The target is a DUF971 family protein from Candidatus Kryptonia.

Target sequence: MLCPTKIERVNDKLKFTWNDGYESVLSLKFLRDNCPCAVCSAERDESSLIKLPVSGQYEIKEINLVGNYGIQITWGDGHNTGIYDFEYLRNLKEE

Starting minibinder: GLSEAERLKREARRVLRRAVKAYKEDPEAGREALREDPDAFYRIETMEDLMEVHEEAFEELGEDAEKAFSPEERSRIGSEMLYLWVNRGQ

Backbone model:
Amino acid sequence: MLCPTKIERVNDKLKFTWNDGYESVLSLKFLRDNCPCAVCSAERDESSLIKLPVSGQYEIKEINLVGNYGIQITWGDGHNTGIYDFEYLRNLKEE
Amino acid sequence: GLSEAERLKREARRVLRRAVKAYKEDPEAGREALREDPDAFYRIETMEDLMEVHEEAFEELGEDAEKAFSPEERSRIGSEMLYLWVNRGQ
């Protein structure tokens, strides 16, 4: 099963080292904008929605392991409903 | 003898046990105790080893820790460790 061996905060990014030796780097903004929870997913599907910035929305306040398959991030605006499973994180690509 | 990884995990467990005892008295004191020696956690190489440090420290504290902390409280202490580990030096 693919999973991270290390997760490191580097400035405004998280660096993931995976158990197959691969490394990926994802910005905090990208992670927040791609939160997998139902509400965030629905909002991305609504192309006409205008999203106003919320203070702290791109800051990590807390991180929890979820089983052996993912992490839950609590953002500085209090948003914490997304579970980023490791398969999802591995397949996220930030340009 | 003990590998470098096992030596670092032993030191991290010692720091965590001290913090857990402080958490028992006052959650803020516990959080402060974790932050006093963050290098003990930063030196842990892998997430698996970090999770083992958490599990083993609570095992070493035994029944008294089981009675003092709900599963949710133990998980929150683990989350604070993980936060420190992810945010190494930030």

All structures and outcomes here come from computation, so "stronger" and "weaker" describe predictions and not measured affinities.

The first mutant, T46D/M47N, was expected to be a much weaker binder than the starting design, which remained the baseline. Binder T46, in a loop, had rested against target T5. M47, in helix 4, had packed on target P4, L65 and F86 while its backbone hydrogen-bonded to that of T5. The mutant could not be placed reliably on the target. A short, polar asparagine probably suited this hydrophobic patch poorly, although the new charge at 46 may also have mattered.

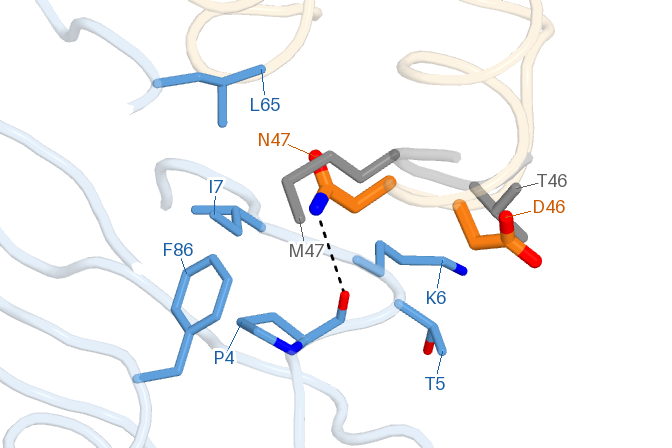
M47N and T46D near target P4, T5, L65 and F86, with old side chains in gray, new ones in orange and target residues in blue. The close-ups each come from a single predicted structure, whose polar contacts are dashed; some don't hold up in repeat predictions, and the text doesn't count them.

T46H/L82V/W85M ranked far lower. Binder H46 still met target T5, and M85 met target K6 as the tryptophan had. In helix 6, however, L82 had spanned target I63, N64 and L65, and the shorter valine reached only I63. Elsewhere, binder N87 stopped packing on target R9, and R88 lost its salt bridge to target E8. New hydrogen bonds from binder Y42 to target K6 and E8, and from I44 to K6, apparently did not compensate.

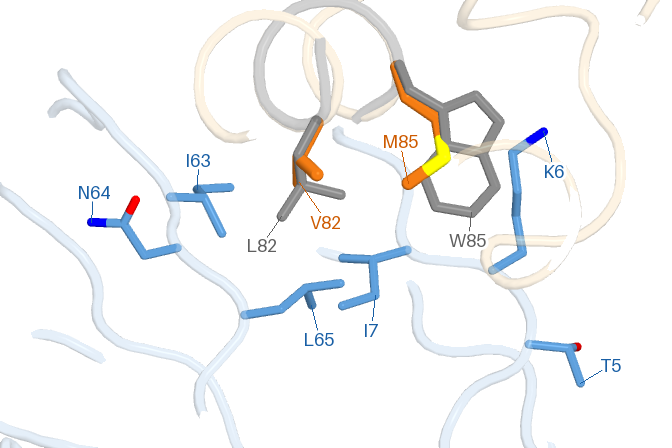
L82V and W85M with target K6, I63, N64 and L65.

With I44W/S79N/V86W, the modelled interaction got much weaker, and no dependable pose emerged. Binder I44, in a loop, had made no steady contact, but S79 in helix 6 had hydrogen-bonded to target N64 and the backbone of I63. Further along that helix, V86 had nestled against target I7, R9 and I63, with a backbone-to-backbone hydrogen bond to R9. Tryptophan may have been too bulky for a position where the main chains came so close.

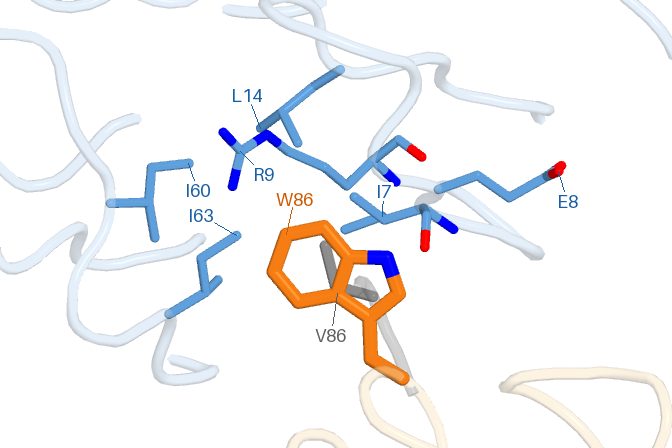
V86W among target I7, R9, L14 and I63.

I44L/V86W/Q90E was far inferior by the score. Its placement was also uncertain. The binder's C-terminal Q90 had lain against target R9, and a glutamate able to pair with that arginine did not rescue the mutant. V86W was shared with the previous mutant, which made crowding at 86 a plausible cause, though both also altered I44.

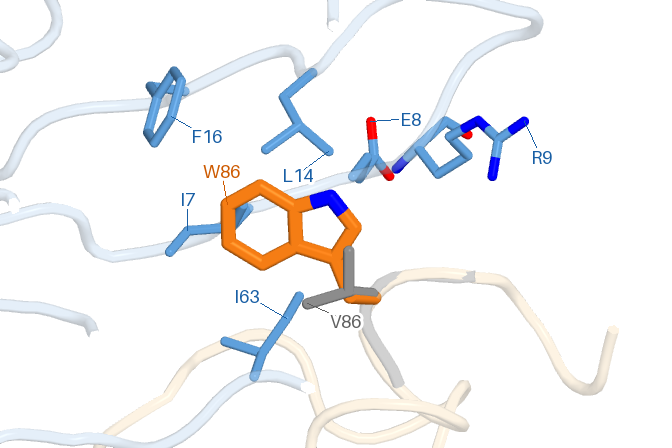
V86W, laid onto the baseline pose, with target I7, E8, R9 and I63.

L82M/Y83F was predicted to impair binding. Binder F83 kept the tyrosine's packing on target I60 and K61, so those contacts did not need the hydroxyl. M82 held on to target I63 but lost N64 and L65. Leucine's branched shape may have fitted this surface better than the flexible methionine, but the two mutations were not tested apart.

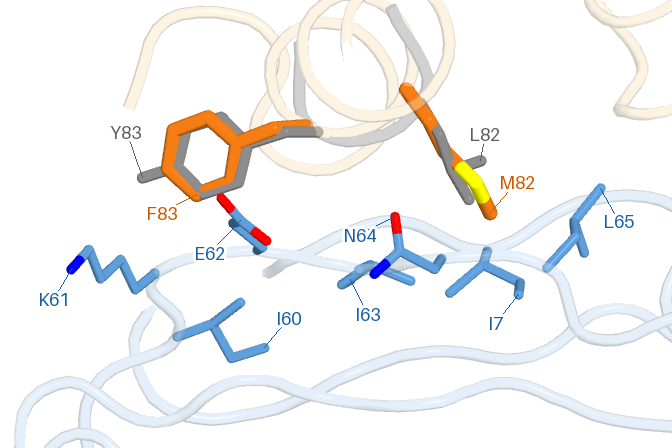
L82M and Y83F along target I60 to L65.

Y42F/L82P/Q90P gave a steep drop in rank and no trustworthy pose. Binder Y42, in helix 3, had no steady target contact in the baseline, whereas L82 had covered target I63 to L65 and Q90 had touched target R9. Proline lacks a backbone NH, and at 82 it probably distorted the helix carrying most of the interface.

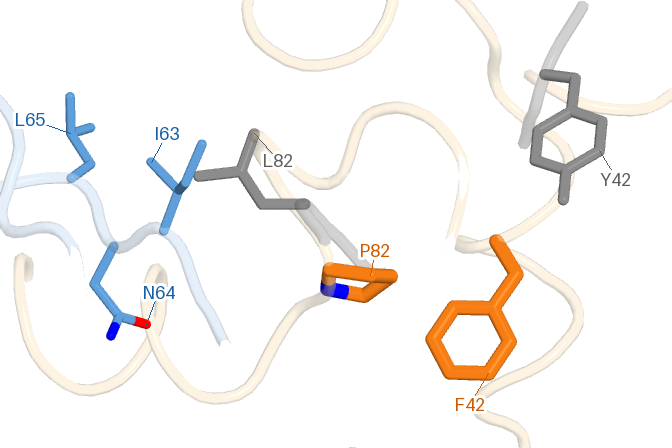
L82P and Y42F, shown with target I63, N64 and L65.

Y83N/W85F/Q90K was expected to bind much more weakly. The model found no convincing position for it. Asparagine removed the binder ring that had lain on target I60 and K61, phenylalanine offered less surface to target K6, and lysine put a positive charge where Q90 had met target R9. Any of these could have contributed.

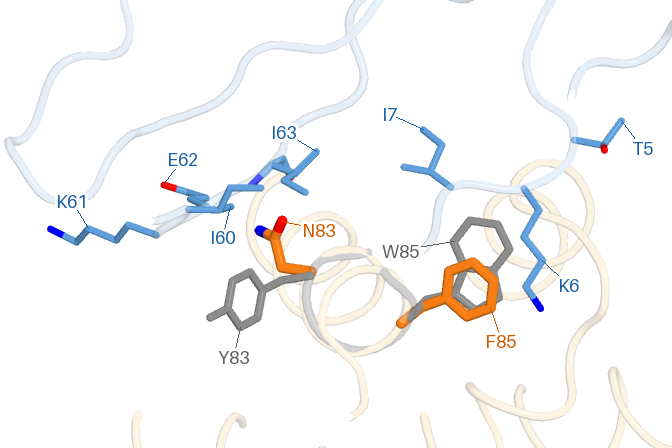
Y83N and W85F, laid onto the baseline pose, with target K6, I60 and K61.

For T46H/Q90L, the modelled interaction was far weaker. Binder T46 and Q90 had touched target T5 and R9, respectively, and the mutant had no reliable pose in which to follow those contacts. H46 had still packed on T5 in an earlier mutant, so suspicion fell partly on leucine, which has no polar group to offer near an arginine. That earlier mutant had also ranked far lower, however, so histidine was not cleared.

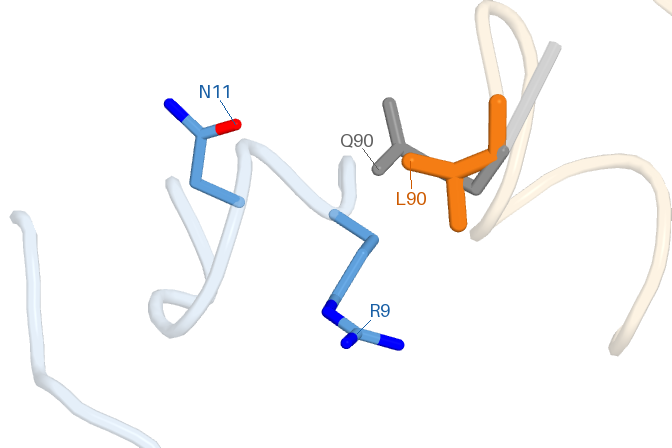
Q90L beside target R9 and N11.

Y83L/V86F ranked well below the baseline, by a large margin, and its docking was uncertain. Both mutations were hydrophobic, but they redistributed bulk along helix 6. The binder lost its ring over target I60 and K61 and gained one where valine had fitted against target I7, R9 and I63. As with V86W, the result suggested limited room at 86.

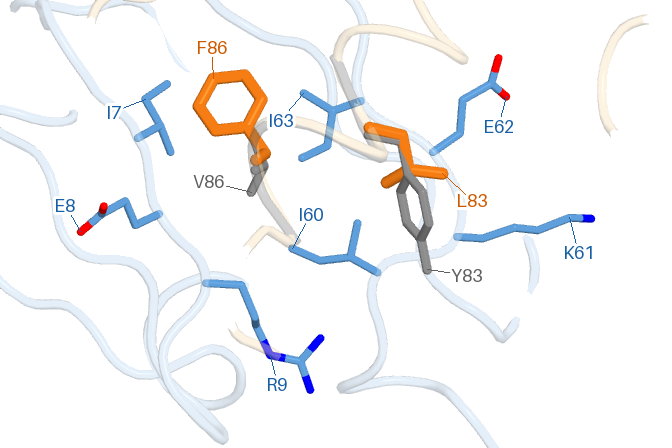
V86F and Y83L, laid onto the baseline pose, with target I7, R9, I60, K61 and I63.

L34M/D39E was predicted to improve binding and became the baseline. Neither binder position, 34 in helix 2 or 39 in helix 3, touched the target steadily before or after. Their contacts therefore did not explain the gain, which may have come from a subtle change in how the binder's helices settled.

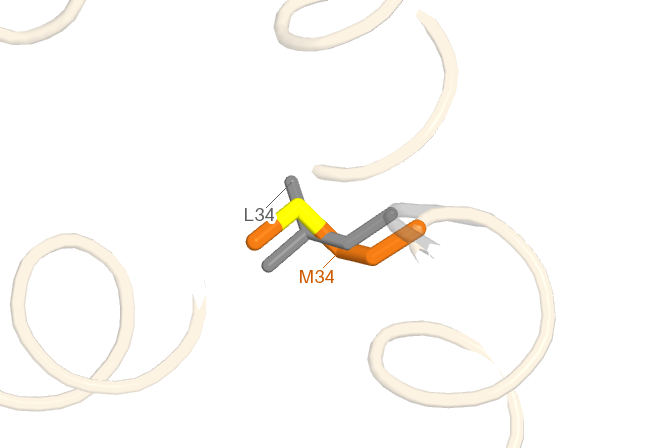
L34M, with no target residue close enough to be drawn.

Made on this new baseline, S79A/L82I was far inferior by the score and lacked a credible pose. Alanine removed the binder hydroxyl available for hydrogen bonds to target N64 and the I63 backbone. L82, which in this baseline packed only on target I63, became an isomer that branches nearer the backbone and is less favorable in helices. Either change might have loosened the hold on this target strand.

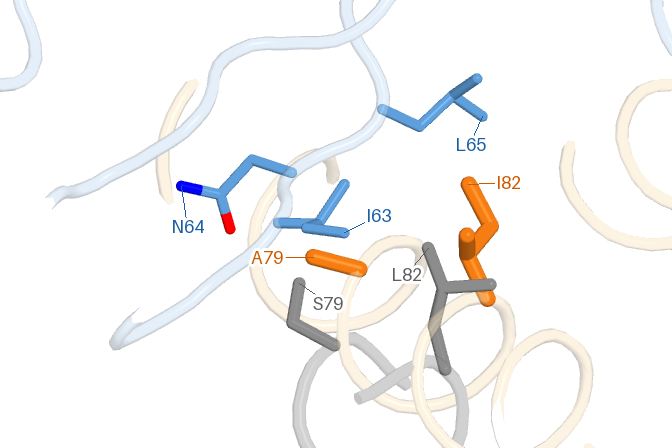
L82I and S79A facing target I63, N64 and L65.

E45D/R88K/Q90S ranked lower, although all the replacements kept their charge or polarity. Binder E45, in a loop, had formed a salt bridge with target K6, while the shorter aspartate only grazed T5 and K6. In the binder's tail, R88 had packed and formed a salt bridge with target E8, despite lying near the like-charged K6. Q90 had rested on target R9 and hydrogen-bonded to the backbone of R9 and N11. Neither K88 nor S90 kept a steady contact, suggesting that reach and hydrogen-bond geometry mattered as well as charge.

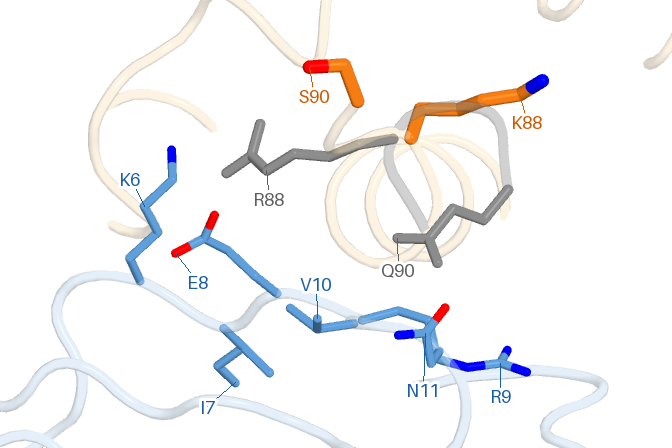
R88K and Q90S with target K6, E8, R9 and N11.

S79A/L82V/V86A was predicted to impair binding severely. No pose could be trusted. The mutations trimmed binder side chains along the contact face of helix 6: the serine that bonded to target I63 and N64, the leucine on I63, and the valine against I7 and I63. Alanine could in principle keep the backbone bond from 86 to target R9, but it probably left too little side chain to fill the space.

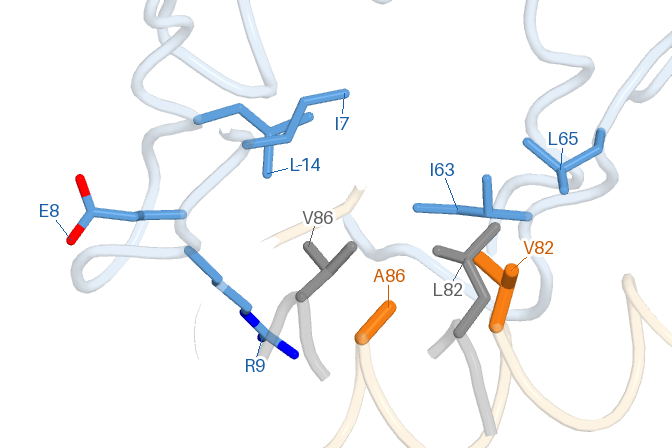
V86A and L82V with target I7, R9, I63 and L65.

With D26S/E48Q/G89N, the modelled interaction got stronger, and the mutations were carried into the baseline. Binder positions 26, in a loop, and 48, in helix 4, stayed out of steady contact. In the tail, N89 made a hydrogen bond to target E8 where glycine had made no lasting contact. Binder R88 also no longer sat close to target K6, while Q90 lost its bond to the target N11 backbone. The new bond and eased repulsion were plausible reasons for the gain, though removing two negative charges from the binder could also have helped.

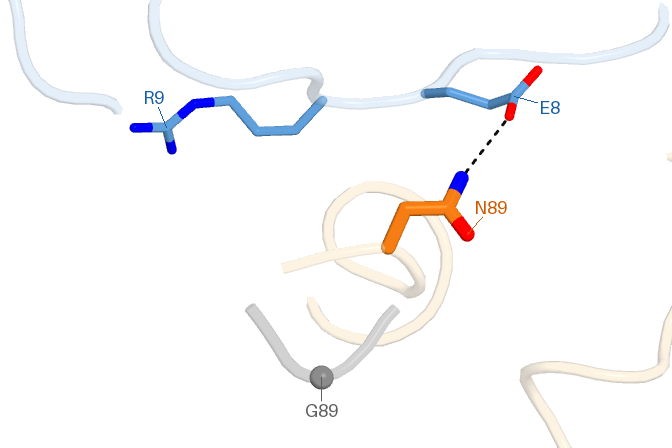
G89N beside target E8 and R9, with the old binder laid onto the new pose.

M47Q/L82Q/Y83E was expected to be a far weaker binder and could not be docked with confidence. In the baseline, binder M47 packed on target P4, I7 and L65, L82 on I63 and L65, and Y83 on I60 and K61. Making all of them polar probably removed much of the hydrophobic burial, and any attraction between binder E83 and target K61 was not enough to offset the changes.

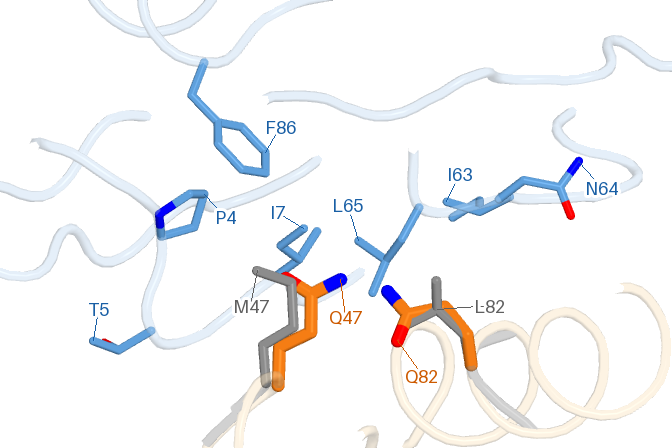
M47Q and L82Q, laid onto the baseline pose, with target P4, I7, I63 and L65.

A33V/H54F/E80R ranked about level with the baseline and was not kept. These binder positions, in helices 2, 4 and 6, had no steady target contact in either form. Elsewhere, binder S75 gained a hydrogen bond to target N64 and L82 gained packing on it, while R76 lost its salt bridge to target E62. The shifts may have cancelled out.

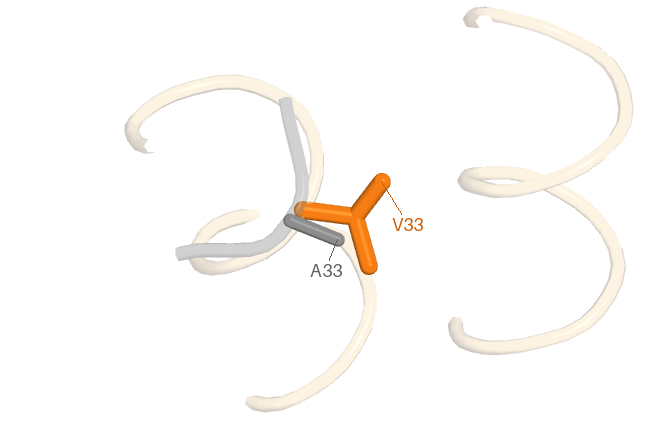
A33V, with no target residue near enough to be drawn.

P38K/Y42H/Q48A left predicted binding essentially unchanged, so the baseline stood. Binder positions 38 and 42 in helix 3 and 48 in helix 4 made no steady contact before or after, which fitted their tolerance of quite different side chains.

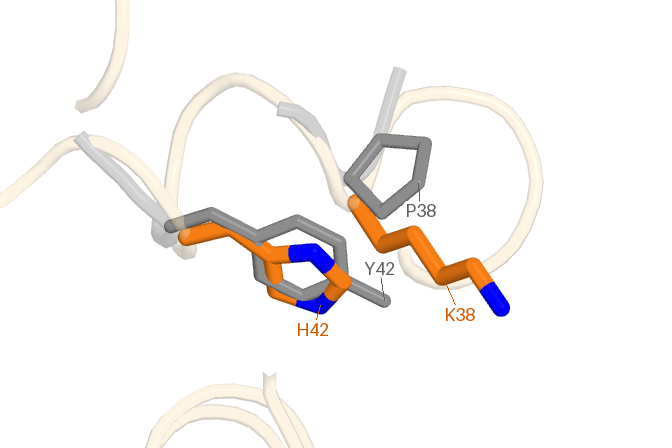
P38K and Y42H, with no target residue within drawing range.

The best design overall was D26S/L34M/D39E/E48Q/G89N, which ranked far higher than the start and had a confidently predicted interface.

Final sequence: GLSEAERLKREARRVLRRAVKAYKESPEAGREAMREDPEAFYRIETMQDLMEVHEEAFEELGEDAEKAFSPEERSRIGSEMLYLWVNRNQ

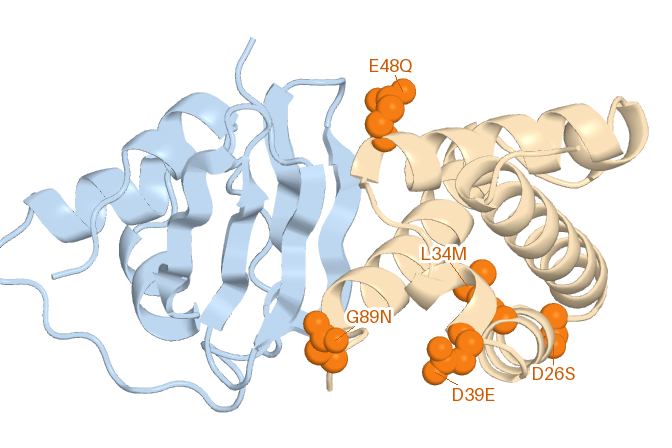
The final complex, with the target in pale blue, the binder in pale orange and side chains that differ from the start as orange spheres.

The predictions favored a binder that covered the hydrophobic residues of the target's strands with well-fitting side chains. Binder M47 lay on target P4, I7 and L65, with M51 also on L65. Helix 6 supplied leucine at 82 for target I63 and L65, an aromatic ring at 83 for I60 and K61, tryptophan at 85 for K6, and a compact valine at 86 for I7 and I63. Backbone hydrogen bonds joined binder 47 to target T5 and binder 86 to target R9.

Around this core, the predictions favored polar side chains of the right reach: binder R76 for target E62, S79 for N64, R88 and N89 for E8, and N87 and Q90 for R9. They disfavored polar replacements at 47, 82 and 83, proline in helix 6, either an aromatic or an alanine at 86, and even conservative swaps at 79, 82, 88 and 90. Every mutant changed several residues at once, so these single-position preferences remained inferences.